Designing a minibinder against a BadM/Rrf2 family regulator

The target is a bacterial transcriptional regulator of the BadM/Rrf2 family.

Target sequence: MKFSAQTEYGLKAMVNLAQAKSKTKAIKVIAKEEMVSVKYLEKILNILRKFDLVESFKGTNGGYALKKPASKISVGEIVIALEGPIEPMKCVGKACCMEEACSLKSVWTLLGKQIEKTLKDIKLSHLIK

Starting binder sequence: GRLREVFREAIRMAEEGAPPEAYKDAMDDLVLAAFEDGEDDEIQRAANRAAAREQEGGDAESFARFLREFDRILSQ

In silico complex, binder last:
């Protein structure tokens, strides 16, 4: 199982915002610090905004901020927003398995739940100092 | 697709010349187009790294280097 580039850069952006010294941070500053293109980051931040993980502010001192404290945001929320549901085996999507009663499907389902639980137990605040 | 069109415009820009901010914007457009066209994650990561490196320079030579690297990345 691999997480996407989108998820990687989105996690980096969220950690960056959690460490910001001011309430808001300009997208160009985030993009430079995380070595990601501004327009790619803008797409990612728009997804995160739709999931109520960040908010945007207009104007000269505008930018982005976390929607809620870093201690109230889980890594799991961020990953699910950017990646979708955690599915360890894509072939569990019906087309690759026997009709039903696949004994391995219960293993992959359990693993997916454990991964999700692990990520939801990690708070964004745990990734910063 | 959109990536092909954006790349064609970028090549034209390199040949004709442009202000530094236009080069930086064109690099951003190419990276976003690769993402929107569904290029695999390694291509997206490589494109972002190349853009971050060359946007610090911002001149025509930096843009030309970016386009060569971008073309190499897409040819893999």
């Amino acid at each position: 199982m691999k997480f996407s580039a989108q998820t990687e850069y989105g996690l980096k952006a969220m950690v960056n915002l959690a460490q910001a010294k001011s309430k808001t941070k300009a997208i160009k500053v985030i993009a430079k610090e995380e070595m990601v293109s501004v327009k790619y980051l803008e797409k990612i931040l728009n997804i995160l905004r739709k999931f109520d993980l960040v908010e945007s502010f207009k104007g000269t001192n505008g930018g982005y901020a976390l929607k809620k404290p870093a201690s109230k945001i889980s890594v799991g929320e961020i990953v699910i927003a950017l990646e979708g549901p955690i599915e360890p085996m894509k072939c569990v999507g019906k087309a690759c398995c026997m009709e039903e009663a696949c004994s391995l499907k219960s293993v992959w389902t359990l693993l997916g739940k454990q991964i999700e639980k692990t990520l939801k137990d990690i708070k964004l605040s745990h990734l910063i100092k | 697709g959109r990536l092909r069109e954006v790349f064609r415009e970028a090549i034209r820009m390199a040949e004709e010349g442009a202000p530094p901010e236009a080069y930086k914007d064109a690099m951003d457009d190419l990276v976003l187009a690769a993402f929107e066209d569904g290029e695999d994650d390694e291509i997206q990561r490589a494109a972002n790294r190349a853009a971050a490196r060359e946007q610090e320079g911002g001149d025509a030579e930096s843009f030309a280097r970016f386009l060569r690297e971008f073309d190499r990345i897409l040819s893999q």

Every structure and effect on binding here is computed rather than measured, reflecting how a structure prediction model judges the interface.

What does Asp28Leu do to the starting binder, our first reference? The edit is computed to be unfavorable. Asp28, on the binder's helix 2, lies against the target's Lys39, and leucine removes a negative charge beside that lysine. The variant cannot be placed reliably, so the lost attraction is only a plausible cause.

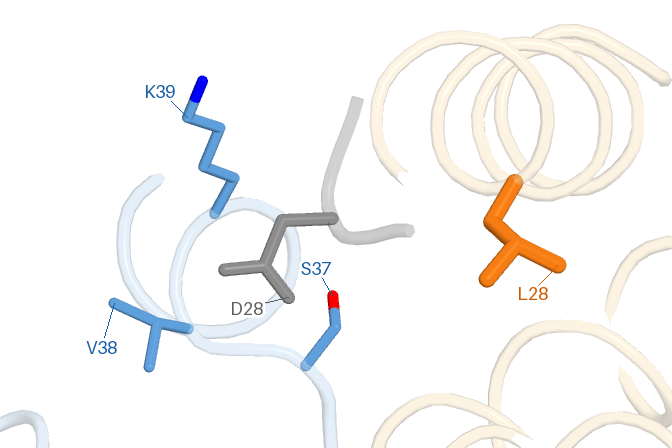
Asp28Leu laid onto the reference pose, with the old side chain gray, the new one orange, and target Ser37, Val38 and Lys39 blue. The close-ups each come from a single predicted structure, whose polar contacts are dashed; only those that persist from model to model count as bonds in the text.

How does Asp29Leu + Arg45Leu fare? The modelled interface deteriorates. In the reference, binder Asp29 forms a salt bridge with target Lys39. Arg45, on the binder's helix 3, forms another with target Glu8, touches Ala5 and hydrogen bonds to the Phe3 backbone. Leucine side chains can supply none of these polar bonds, but the new pose is uncertain and neither edit can be blamed alone.

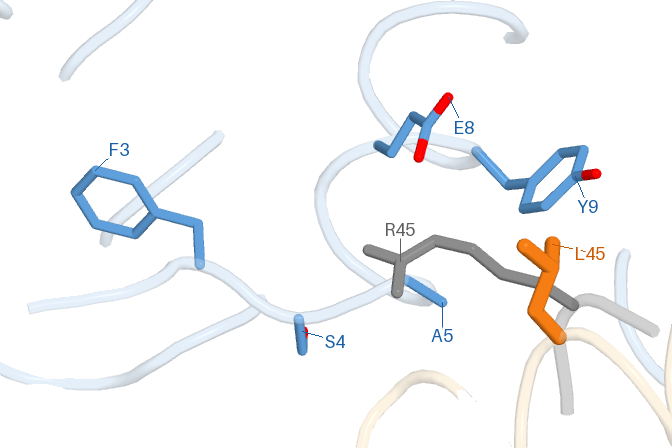
Arg45Leu near target Phe3, Ala5, Glu8 and Tyr9.

What about Glu36Pro? The calculation disfavors it. Binder Glu36 only grazes target Lys43, and the variant has no dependable pose. Proline lacks both the charge and a backbone amide hydrogen, so it may unsettle this part of helix 2.

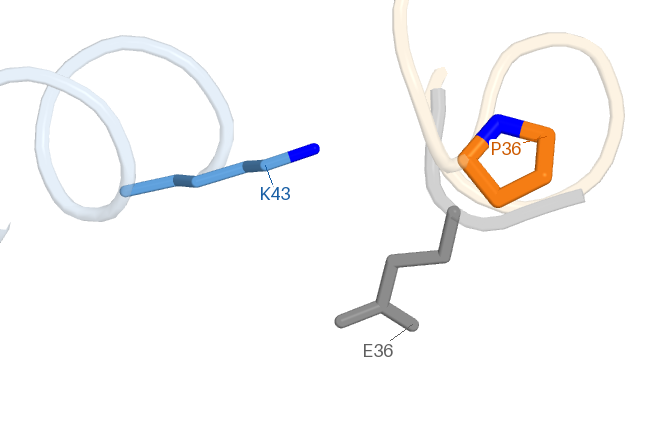
Glu36Pro beside target Lys43.

Does Asp29Tyr + Asp41Tyr help? This variant is less likely to bind, by the model. It gives up the acid paired with target Lys39 and also Asp41, on the binder's helix 3, which nestles against target Ser4 and Ala5 and hydrogen bonds to the Ala5 backbone. Where the bulky rings go is unresolved, as is each edit's share of the loss.

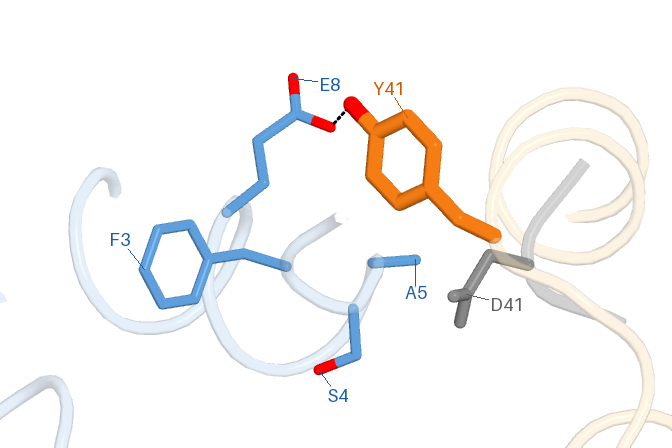
Asp41Tyr with target Phe3, Ser4, Ala5 and Glu8.

What happens with Arg45Trp? It is disfavored by the calculation. Tryptophan cannot reproduce the arginine's salt bridge to target Glu8, and its rigid double ring may fit poorly near Phe3 and Ala5. Without a trustworthy pose, that remains an inference.

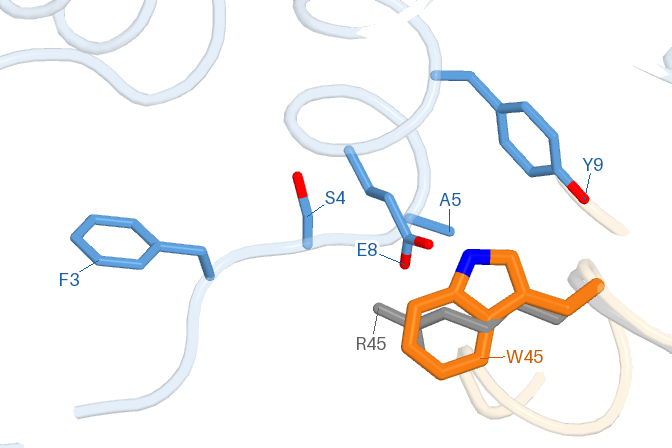
Arg45Trp with target Phe3, Ala5, Glu8 and Tyr9.

Does Leu32Val make a difference? Yes, the modelled interface deteriorates. Leu32, on the binder's helix 2, just brushes target Lys39 and Lys43. Valine is shorter and less suited to helices, either of which could matter, but its own contacts cannot be established.

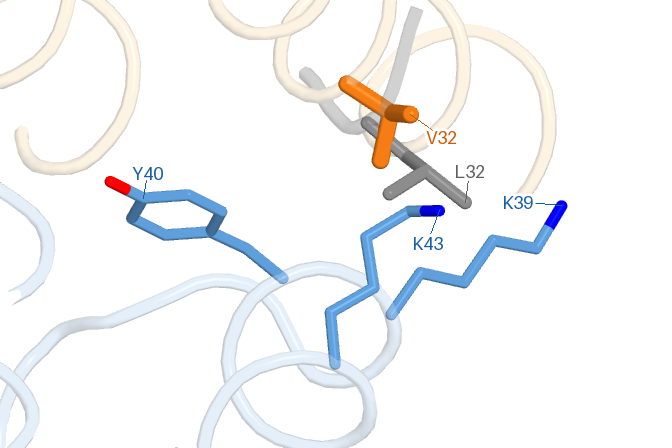
Leu32Val near target Lys39, Tyr40 and Lys43.

And Ser62Glu, on the binder's helix 4? This edit is computed to be unfavorable. Ser62 has no consistent contact with the target, and the variant's placement is uncertain, so the contacts do not explain the result.

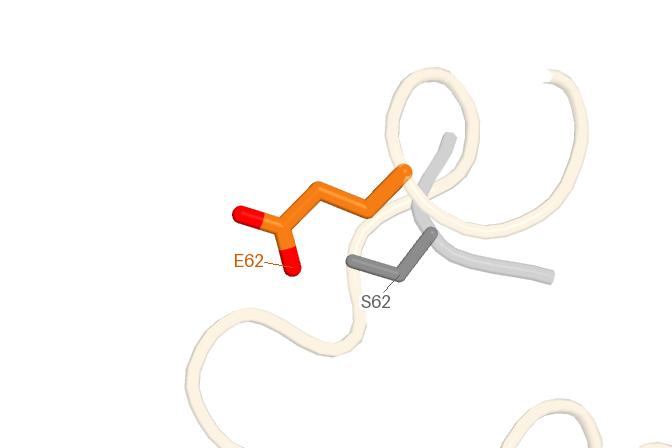
Ser62Glu, with no target residue close enough to draw.

What comes of Asp28Ala + Asp41Asn? By the model, binding becomes less likely. The binder loses one charge beside target Lys39 and another beside Ser4 and Ala5. Asparagine keeps roughly the shape of aspartate, but with paired edits and no reliable pose, this trial cannot show whether shape is enough.

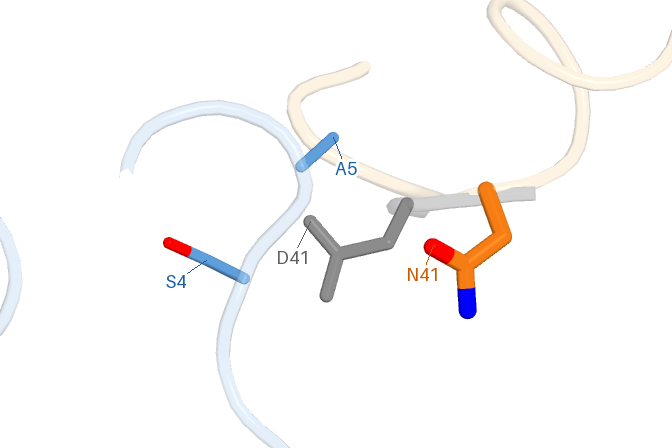
Asp41Asn laid onto the reference pose, beside target Ser4 and Ala5.

How does Asp28His compare with the reference? The calculation disfavors it. Histidine is polar but offers target Lys39 no negative charge. Its contacts are unresolved, though the result, like leucine's, suggests that a small acid suits this binder position.

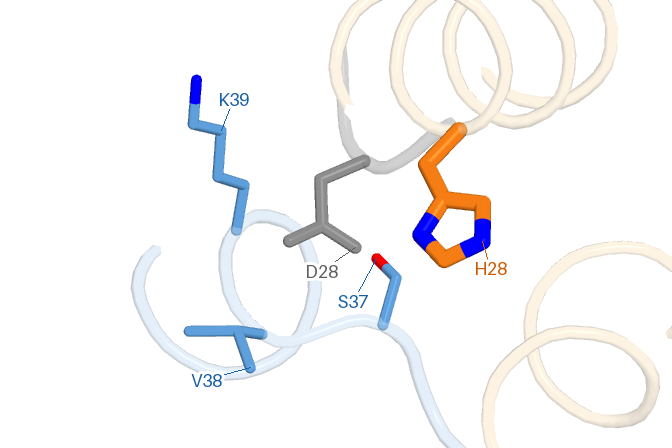
Asp28His overlaid on the reference pose, near target Ser37, Val38 and Lys39.

What is the effect of Asp28Tyr + Gln44Asp? The modelled interface deteriorates. Besides removing the acid next to target Lys39, the pair shortens binder residue 44, whose glutamine hydrogen bonds to target Tyr40. Either change could be responsible, and the model settles on no clear arrangement.

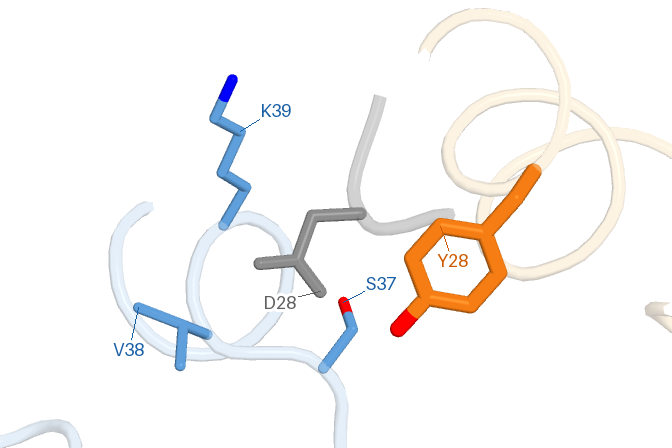
Asp28Tyr laid onto the reference pose, with target Ser37, Val38 and Lys39.

Does Asp25Glu change anything? Predicted binding stays about the same, and the starting design remains the reference. Binder Asp25, on helix 2, forms a salt bridge with target Lys39. Glutamate keeps the charge and might do likewise, although its pose is too uncertain to tell.

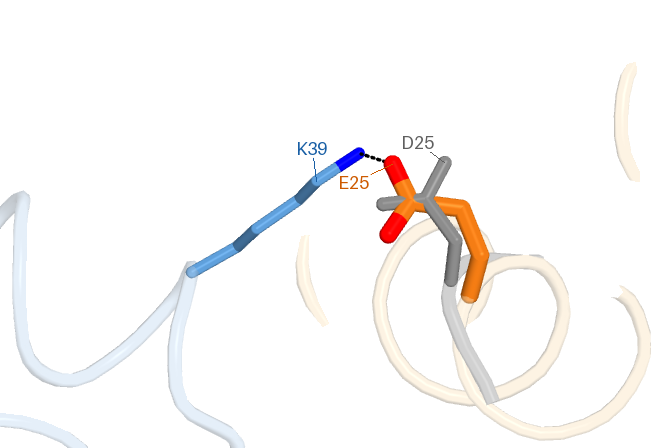
Asp25Glu beside target Lys39.

How does the binder respond to Asp41Ala? The edit is computed to be unfavorable. Alanine's methyl group cannot accept the hydrogen bond that aspartate takes from the target's Ala5 backbone, and it offers less surface to Ser4 and Ala5. The variant cannot be positioned with confidence, but because this edit comes alone, it suggests that Asp41 matters in itself.

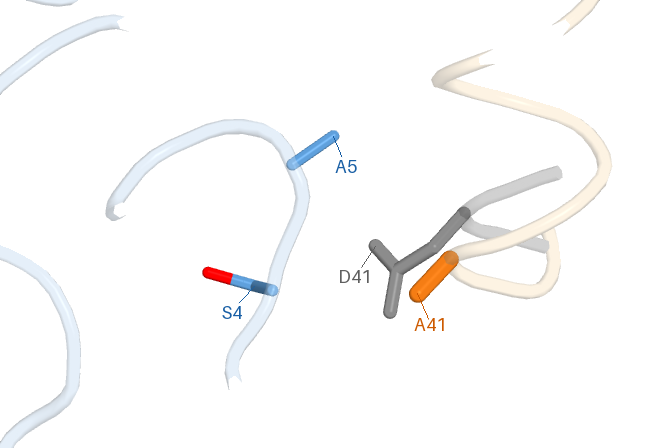
Asp41Ala beside target Ser4 and Ala5.

What does Arg45Tyr do? The modelled interface improves, and this variant becomes the reference. The tyrosine gives up arginine's salt bridge to target Glu8 and its bond to the Phe3 backbone, but rests against Ala5, Glu8 and Tyr9 and hydrogen bonds to Glu8. A single ring tipped with a hydroxyl may combine packing and polar bonding here in a way tryptophan does not. Elsewhere, binder Asp28 gains a hydrogen bond to target Ser37, and binder Glu36 a salt bridge to target Lys43.

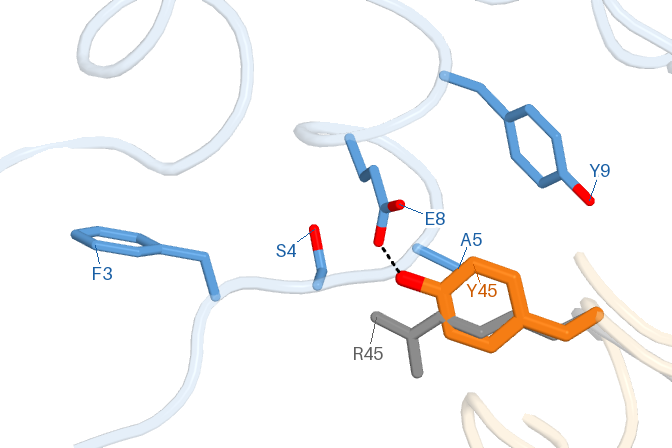
Arg45Tyr with target Phe3, Ala5, Glu8 and Tyr9.

What happens when Ala51Tyr is added? The calculation strongly favors it, and the reference now carries both tyrosines. Ala51, on the binder's helix 3, makes no lasting contact with the target, whereas the much larger tyrosine reaches target Val36 and Ser37. Binder Asp28 also comes to lie against target Val38 and gains hydrogen bonds to the backbone of Val38 and Lys39. The ring probably covers surface that alanine leaves open, and it may steady the neighboring polar contacts as well.

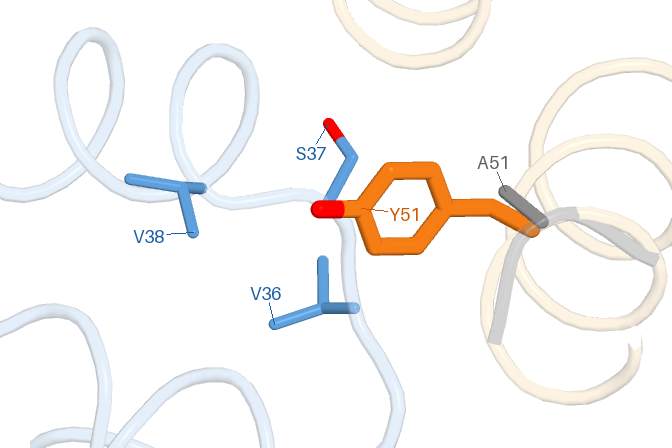
Ala51Tyr near target Val36, Ser37 and Val38.

How does Asp41Phe fare? This variant is far less likely to bind, by the model, and the edit is dropped. Phenylalanine leans on target Phe3 and Ser4 but loses the aspartate's contact with Ala5, including the backbone hydrogen bond. Binder Gln44 also stops packing against target Tyr40. Together with the alanine result, this suggests that a nonpolar side chain, small or large, is a poor substitute for that hydrogen bond.

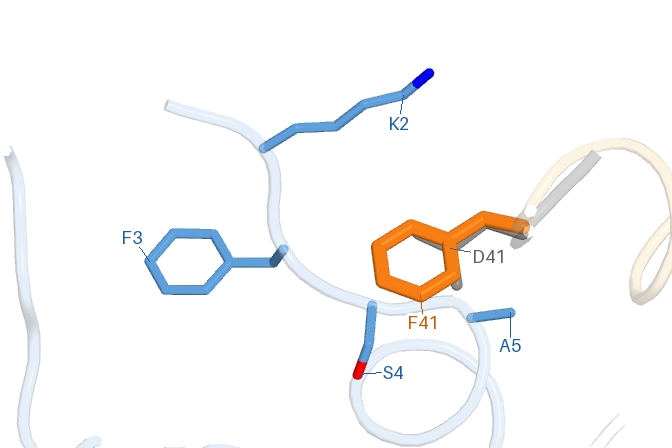
Asp41Phe with target Lys2, Phe3, Ser4 and Ala5.

What comes of Lys24Leu + Val31Ala, both on the binder's helix 2? The pair is computed to be favorable, and both edits join the reference. Residue 24 has no consistent target contact as either lysine or leucine. Val31 touches target Ser37 and Tyr40, while the smaller alanine keeps only Tyr40. New packing appears elsewhere, with binder Glu36 against target Lys43, binder Asn48 against target Tyr40 and binder Gln55 against target Lys32. Meanwhile binder Asp25 loses its salt bridge to target Lys39, and binder Asp28 its packing against target Val38. A smaller, helix-friendly residue at 31 might let the surfaces settle together differently, but the trial cannot separate the two edits.

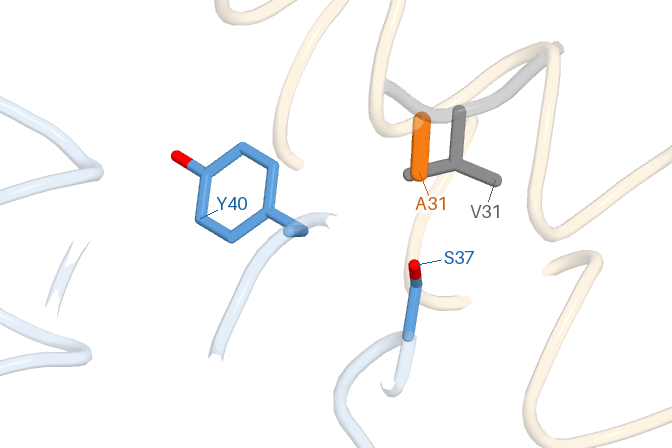
Val31Ala beside target Ser37 and Tyr40.

What is the effect of Phe35Ala? The modelled interface deteriorates sharply, so the reference keeps its phenylalanine. From the binder's helix 2, that ring lies against target Gln6, Tyr40 and Lys43. Alanine still touches Tyr40 and Lys43 but no longer reaches Gln6. Binder Ala31 also loses contact with target Tyr40, and binder Glu36 loses both its packing and its salt bridge with target Lys43. The large ring seems to act as an anchor that keeps its neighbors in position.

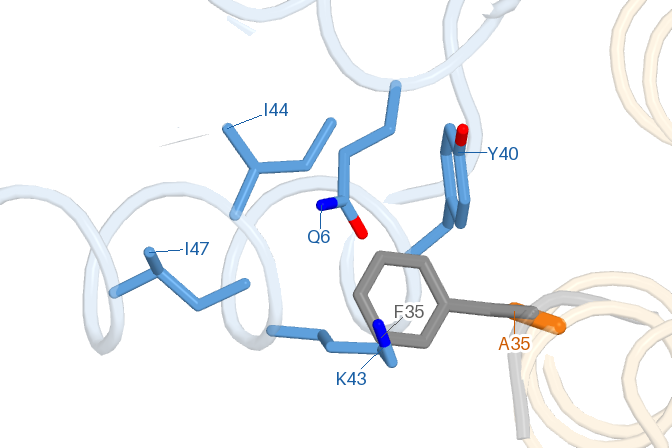
Phe35Ala with target Gln6, Tyr40, Lys43, Ile44 and Ile47.

The best design overall is Lys24Leu + Val31Ala + Arg45Tyr + Ala51Tyr. By the model, it is far more likely to bind than the starting design, and its interface is predicted with confidence.

Final binder sequence: GRLREVFREAIRMAEEGAPPEAYLDAMDDLALAAFEDGEDDEIQYAANRAYAREQEGGDAESFARFLREFDRILSQ

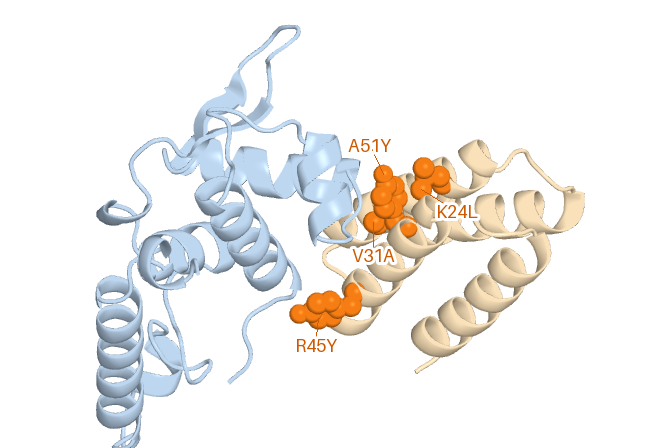
The final complex, with the target pale blue, the binder pale orange and the side chains that differ from the start as orange spheres.

For this target, the predictions favor a binder whose helices 2 and 3 present a mixture of aromatic rings and acids. On helix 2, they favor aspartate at 28 to hydrogen bond with target Ser37 and the backbone of Val38 and Lys39. Acids at 29 and 36 pair with target Lys39 and Lys43, and leucine at 32 lies against both lysines. Position 35 calls for a large hydrophobic side chain such as phenylalanine against target Gln6, Tyr40 and Lys43. Alanine is enough at 31, at least alongside leucine at 24.

On helix 3, the calculation favors aspartate at 41 to bond with the target's Ala5 backbone, tyrosine at 45 against target Ala5, Glu8 and Tyr9, and tyrosine at 51 over target Val36 and Ser37. Among these, the binder's Gln44 and Asn48 hydrogen bond to target Tyr40 and the Ser37 backbone respectively, though neither is tested alone.

The predictions argue against replacing the aspartates at binder positions 28 and 41, shrinking Leu32 or Phe35, or putting proline at 36. Nor do they reward bulk for its own sake, since tryptophan at 45 and phenylalanine at 41 are both disfavored. Added rings are favored where they reach more of the target while keeping the aspartates' hydrogen bonds in place.